Biochemist: A tryptophan, with its broad indole ring, sits in a loop at this site on putative amoebiasin-1 from Entamoeba invadens. We have a nanobody against it, numbered sequentially along the chain.

The target is: MSLTEKNNGQTIQMTFGQKQKITLNGNPTTGYSWMVIESTGVTADIDYVQDPCEPGMCGVPGTYTITLTATQRGEGQIVLAYKRAWETKAPASKFSLKLSIL

The starting nanobody is: QVQLQESGGGLVQAGGSLRLSCAASGSISHIDYRGWYRQAPGKQRELVAVIGRYGTFYADSVKGRFTISRDNAKNTVYLQMDSLRPEDTAVYYCNALSPRYIYKEYWGQGTQVTVSS

Predicted complex (target, then binder):
């Protein structure tokens, strides 16, 4: 089951070695992307799939899938930011989870 | 690790053109963005251009005159600089950003561009 923006800030249970998907919207043609700014007890793999579009109309929003893998038992954390990676200003959005890894 | 090497800098007359190259080597599969920055004497380093998978982005001061491009087979990013002005004089640095895992930045050593009037 994939988590979404609705789960922002929640505490989630995982078991060691479990994978957990997070689905967030974004549009990388604007230069913005979801990126990891903190991870503890998990690793993250970020992938982007553009929504189906007409040829020549592929500047539309799409879906980021972040796959967490629990690598350390105990308390963990993931913090994601939606920003342009080359800018230093505050991100447009954040998404975070607290993790309890058994 | 990622190593970046700039080349193509030099002296050019105003109105002229120059092409910079930035070759990347090492563990580059995690690099999402490549870019060019410049630093003139006594000034802060400023963004010139960035290229990512889904687009390119330019500083206002260079739009229409500079073009960033890449050749993935050579792991090389280019900055084509046309209609050069004396105020474009600076050390040009290429960089590479890996934001997805643990955020990392990689920088080249810089190449001097001097535009004479």
């Amino acid at each position: 089951m994939s988590l979404t923006e609705k789960n922002n800030g929640q505490t989630i249970q995982m078991t060691f070695g479990q994978k957990q998907k997070i689905t967030l919207n974004g549009n990388p043609t604007t230069g913005y992307s979801w990126m990891v700014i903190e991870s503890t007890g998990v690793t993250a793999d970020i992938d982007y799939v553009q929504d189906p579009c007409e040829p020549g109309m592929c500047g539309v929003p799409g879906t980021y899938t972040i796959t967490l893998t629990a690598t350390q038992r105990g308390e963990g954390q993931i913090v994601l930011a939606y920003k342009r990676a080359w800018e230093t200003k505050a991100p447009a959005s954040k998404f975070s989870l607290k993790l309890s890894i058994l | 690790q990622v190593q970046l090497q700039e080349s193509g800098g030099g002296l050019v007359q105003a109105g002229g053109s120059l092409r910079l190259s930035c070759a990347a080597s090492g563990s580059i599969s995690h690099i999402d963005y490549r870019g060019w920055y410049r630093q003139a004497p006594g000034k802060q380093r400023e963004l010139v251009a960035v290229i990512g998978r889904y687009g390119t982005f330019y500083a206002d001061s260079v739009k229409g005159r500079f073009t960033i491009s890449r050749d993935n087979a050579k792991n090389t990013v280019y900055l084509q600089m046309d209609s050069l002005r004396p105020e474009d004089t600076a050390v040009y640095y290429c960089n590479a950003l890996s934001p997805r895992y643990i955020y990392k930045e990689y920088w080249g050593q810089g190449t001097q561009v001097t535009v004479s009037s």

Structural biologist: That tryptophan is the target's W86. All structures and binding effects here are computed, not measured. Each design is compared with the reference, the best one so far.

Biochemist: What does V to F at position 50, in CDR2, do?

Structural biologist: It is predicted to destabilize the complex. V50 rests against the target's W86, whereas the mutant has no reliable pose. A phenyl ring may be too bulky here.

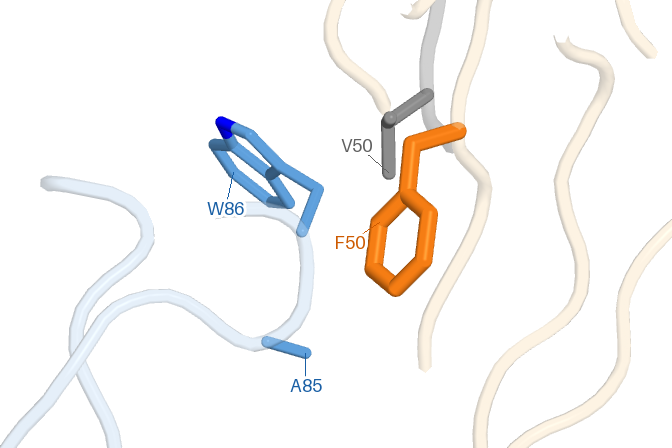
V to F at position 50 beside A85 and W86, with the old side chain gray, the new one orange and target residues blue. Each close-up shows one of several predicted models, with close polar atoms joined by dashes; the text goes by what most predictions agree on, which may be fewer bonds.

Biochemist: And F to L at position 57, in the same loop?

Structural biologist: The calculation disfavors it. F57 spans the target's T29, T30, G31 and W86, and with leucine the placement becomes uncertain. The smaller side chain probably cannot cover that stretch.

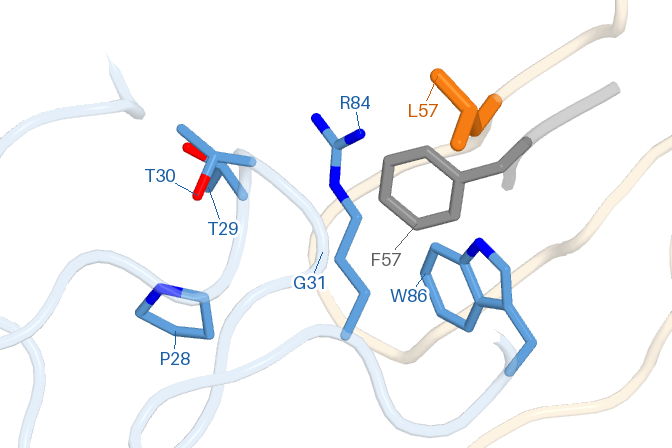
F to L at position 57, near target T29, T30, G31 and W86.

Biochemist: What about V to D at position 50?

Structural biologist: A poorer predicted binder. Valine's nonpolar contact with the target's W86 gives way to no dependable pose, plausibly because burying a carboxylate is costly.

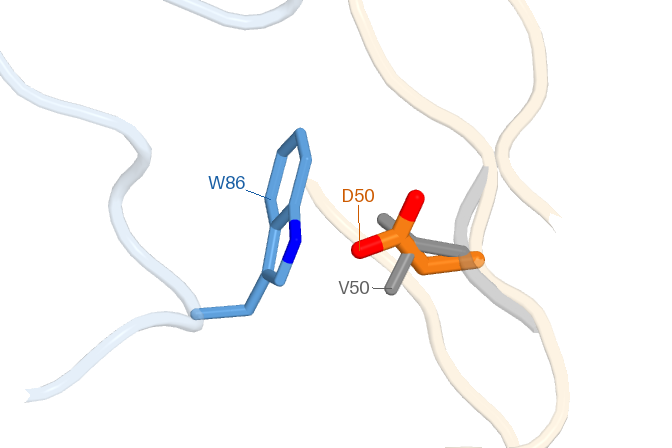
V to D at position 50, overlaid on the earlier pose beside target W86.

Biochemist: Y to L at position 54, with Y to N at position 101?

Structural biologist: The pair is disfavored. Y54 in CDR2 lies against the target's P28, T29 and Y48, while Y101 in CDR3 only grazes its V36 and A44. The mutant cannot be placed confidently, and either mutation could be responsible.

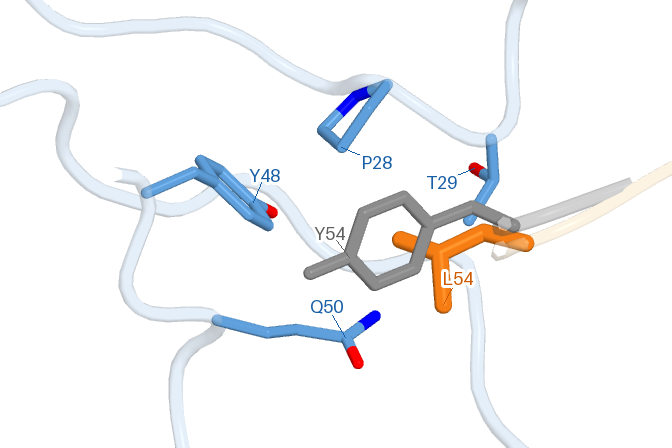
Y to L at position 54, near target P28, T29 and Y48.

Biochemist: Y to R at position 103, in CDR3?

Structural biologist: The calculation is indifferent, so the reference stays. Arginine keeps tyrosine's hydrogen bond to the backbone of target A85 but loses the contact with M35. Framework L47 meanwhile reaches the target's W86, perhaps compensating.

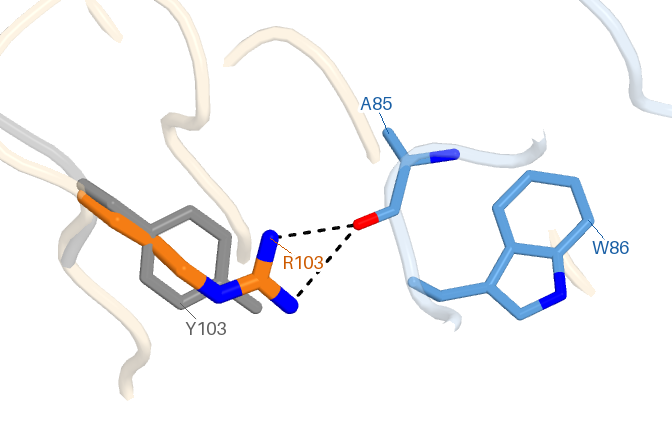
Y to R at position 103, with the old binder overlaid on the new pose, by target A85 and W86.

Biochemist: H to I at position 30, plus F to H at position 57?

Structural biologist: Predicted binding is about level. Position 30, in CDR1, makes no lasting contact either way, and H57 retains only the target's W86. Binder Y101 gains target D45, while P99 loses A85. Neither mutation is kept.

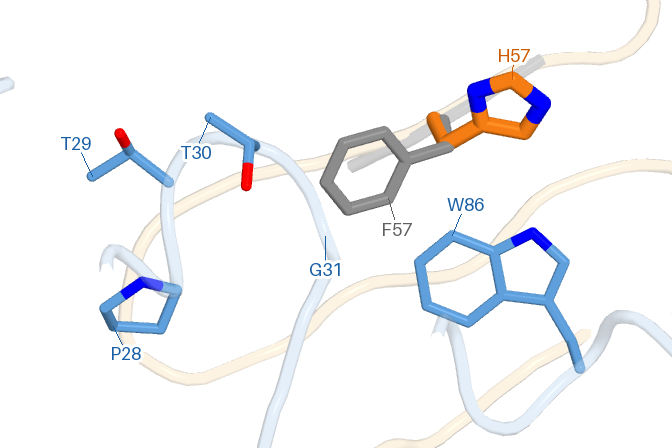
F to H at position 57, near target T29, T30, G31 and W86.

Biochemist: Y to A at position 33, in CDR1?

Structural biologist: That is predicted to destabilize the complex. Y33 hydrogen-bonds to the target's S33 and leans on A85 and W86. Alanine has neither hydroxyl nor ring, which likely explains why no convincing pose emerges.

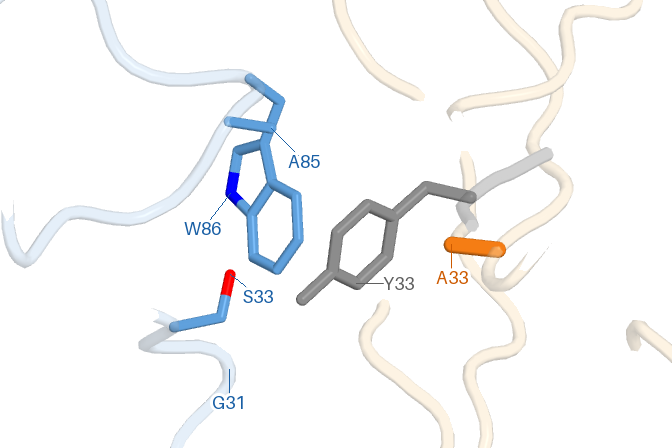
Y to A at position 33, facing target S33, A85 and W86.

Biochemist: Y to Q at position 54?

Structural biologist: Disfavored by the calculation. The ring that meets the target's P28, T29 and Y48 is gone, and the pose is unresolved. Since this mutation stands alone, it suggests an aromatic face matters here.

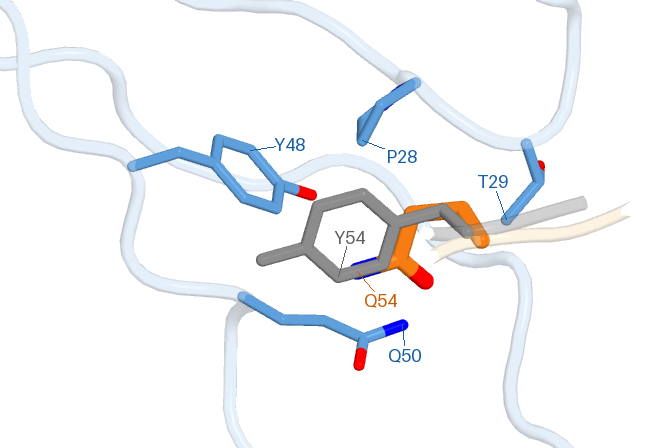
Y to Q at position 54, near target P28, T29 and Y48.

Biochemist: G to V at position 55, next door?

Structural biologist: This is a better predicted binder and becomes the reference. Glycine makes no steady contact, but valine reaches the target's T29 and G31, while binder F57 lets go of T30 and G31. Valine seems to take over covering that patch.

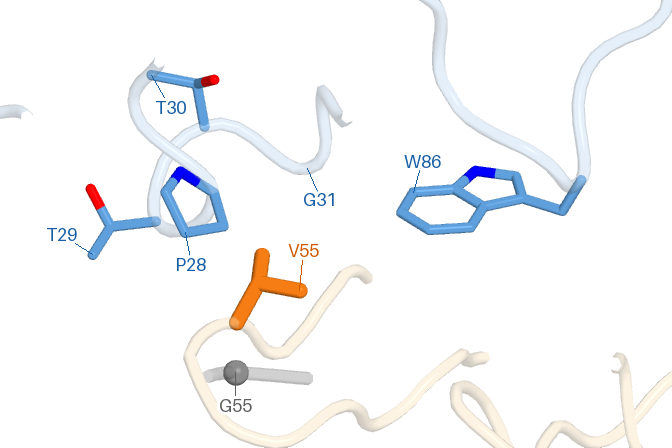
G to V at position 55, beside target T29, T30 and G31.

Biochemist: H to I at position 30, with P to V at position 99?

Structural biologist: The calculation favors the pair, and both carry forward. Position 30 still has no steady partner. In CDR3, P99 touches the target's M35 and A85, and V99 only M35. The contacts don't explain the gain, and neither mutation can be credited alone.

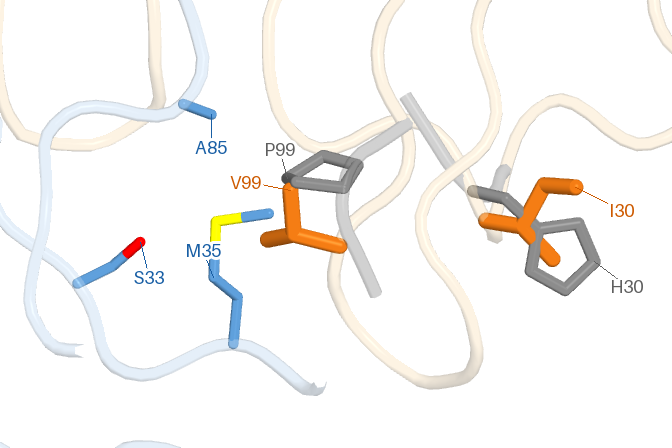
The design with P to V at position 99 and H to I at position 30, showing target S33, M35 and A85.

Biochemist: Y to L at position 103?

Structural biologist: Predicted stability hardly moves, and tyrosine stays. Leucine gives up the target's M35 and just brushes A85, while binder R100 loses its backbone hydrogen bond with target I46. Why that costs so little is unclear.

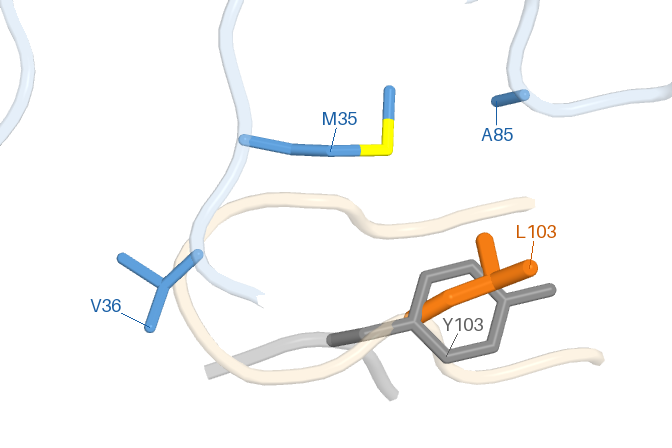
Y to L at position 103, near target M35, V36 and A85.

Biochemist: I to L at position 102, also in CDR3?

Structural biologist: It is a poorer predicted binder. Neither residue holds steadily to the target, yet the pose shifts. Binder Y54 trades target T29 for a hydrogen bond and contact with D47, and V55 gains P28, but V99 loses M35 and R100 its backbone bond with I46. Isoleucine's branching near the backbone may help shape CDR3.

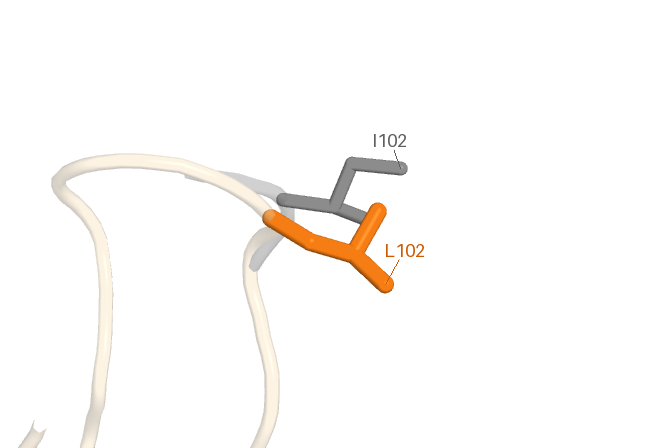
I to L at position 102, with the old binder overlaid on the new pose and no target residue close enough to draw.

Biochemist: How does F to L at position 57 fare on this reference?

Structural biologist: It is now roughly neutral in the calculation, and is not kept. Both residues touch only the target's W86, though binder L47 loses its own contact there. With V55 covering the neighboring patch, the ring may matter less than before.

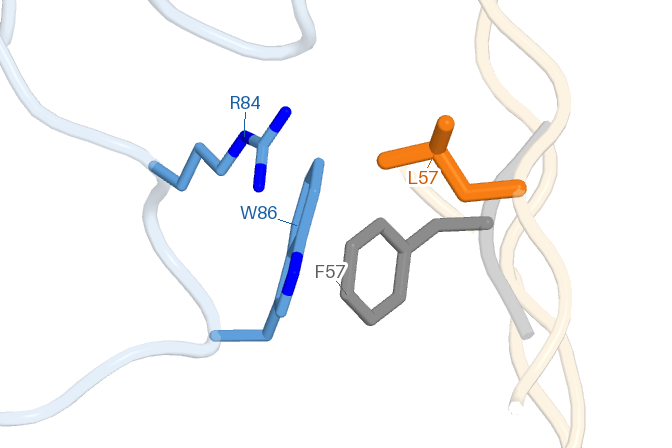
F to L at position 57, near target R84 and W86.

Biochemist: And V to D at position 50 on this reference?

Structural biologist: It is predicted to destabilize the complex severely. Valine still meets the target's W86, and aspartate again leaves no trustworthy pose. The accumulated mutations apparently make a charge here no more welcome.

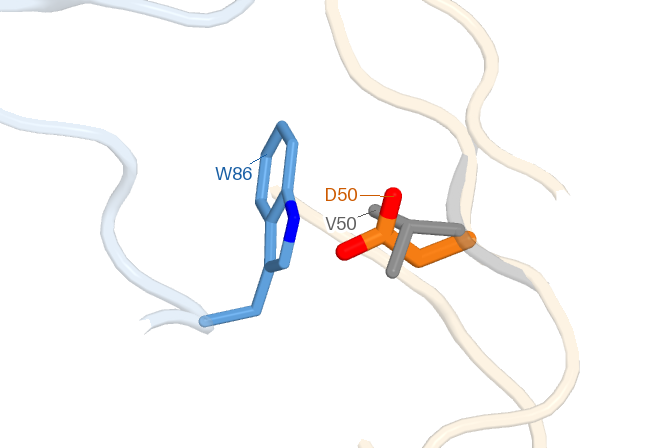
V to D at position 50, laid onto the earlier pose next to target W86.

Biochemist: R to K at position 100, in CDR3?

Structural biologist: Lysine is favored by the calculation and joins the reference. Arginine lies against the target's I46 and hydrogen-bonds to it, backbone to backbone. Lysine keeps that bond and adds salt bridges to D45 and D47, although binder Y103 loses target M35. The charge is unchanged, so its placement probably makes the difference.

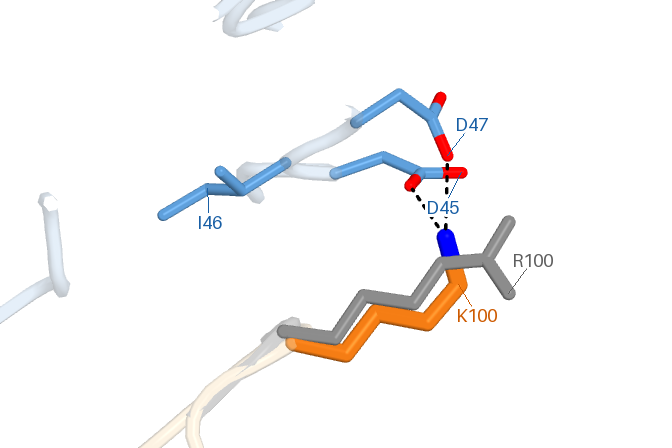
R to K at position 100, beside target D45, I46 and D47.

Biochemist: L to I at position 97, in the same loop?

Structural biologist: This is predicted to stabilize the complex and is kept. Both side chains contact the target's A85 and W86. Further along, binder I102 now meets target V36, while Y103 regains M35 and forms a backbone hydrogen bond with V36. Isoleucine may help seat CDR3 along that strand.

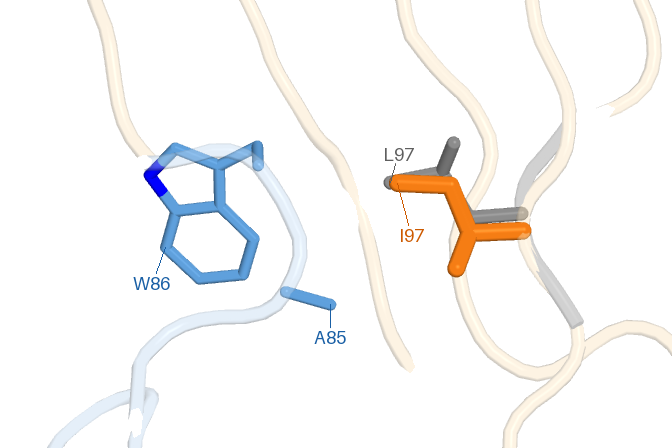
L to I at position 97, against target A85 and W86.

Biochemist: Which design is best overall?

Structural biologist: That one, with I30, V55, I97, V99 and K100. It is a far better predicted binder than the start, though its interface is modelled with only moderate confidence.

Its sequence is: QVQLQESGGGLVQAGGSLRLSCAASGSISIIDYRGWYRQAPGKQRELVAVIGRYVTFYADSVKGRFTISRDNAKNTVYLQMDSLRPEDTAVYYCNAISVKYIYKEYWGQGTQVTVSS

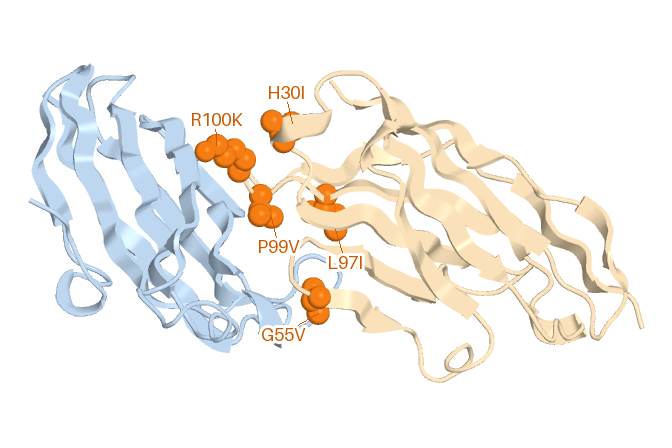
The final complex, with the target pale blue, the binder pale orange and side chains that differ from the start as orange spheres.

Biochemist: So what does this target want?

Structural biologist: The predictions favor surrounding its W86 with largely nonpolar side chains, from binder Y33, L47, V50, V55, F57 and I97. Position 33 suits a ring that also hydrogen-bonds to target S33, and position 54 an aromatic against target P28, T29 and Y48. Compact branched residues suit positions 50, 55 and 97, and lysine at 100 complements the target's D45 and D47. Binder V99, I102 and Y103 cover the target's M35 and V36, although position 103 tolerates arginine or leucine in earlier designs. The calculations argue against bulk or negative charge at 50, removing the ring at 33 or 54, leucine at 102, and leucine at 57 while 55 is still glycine.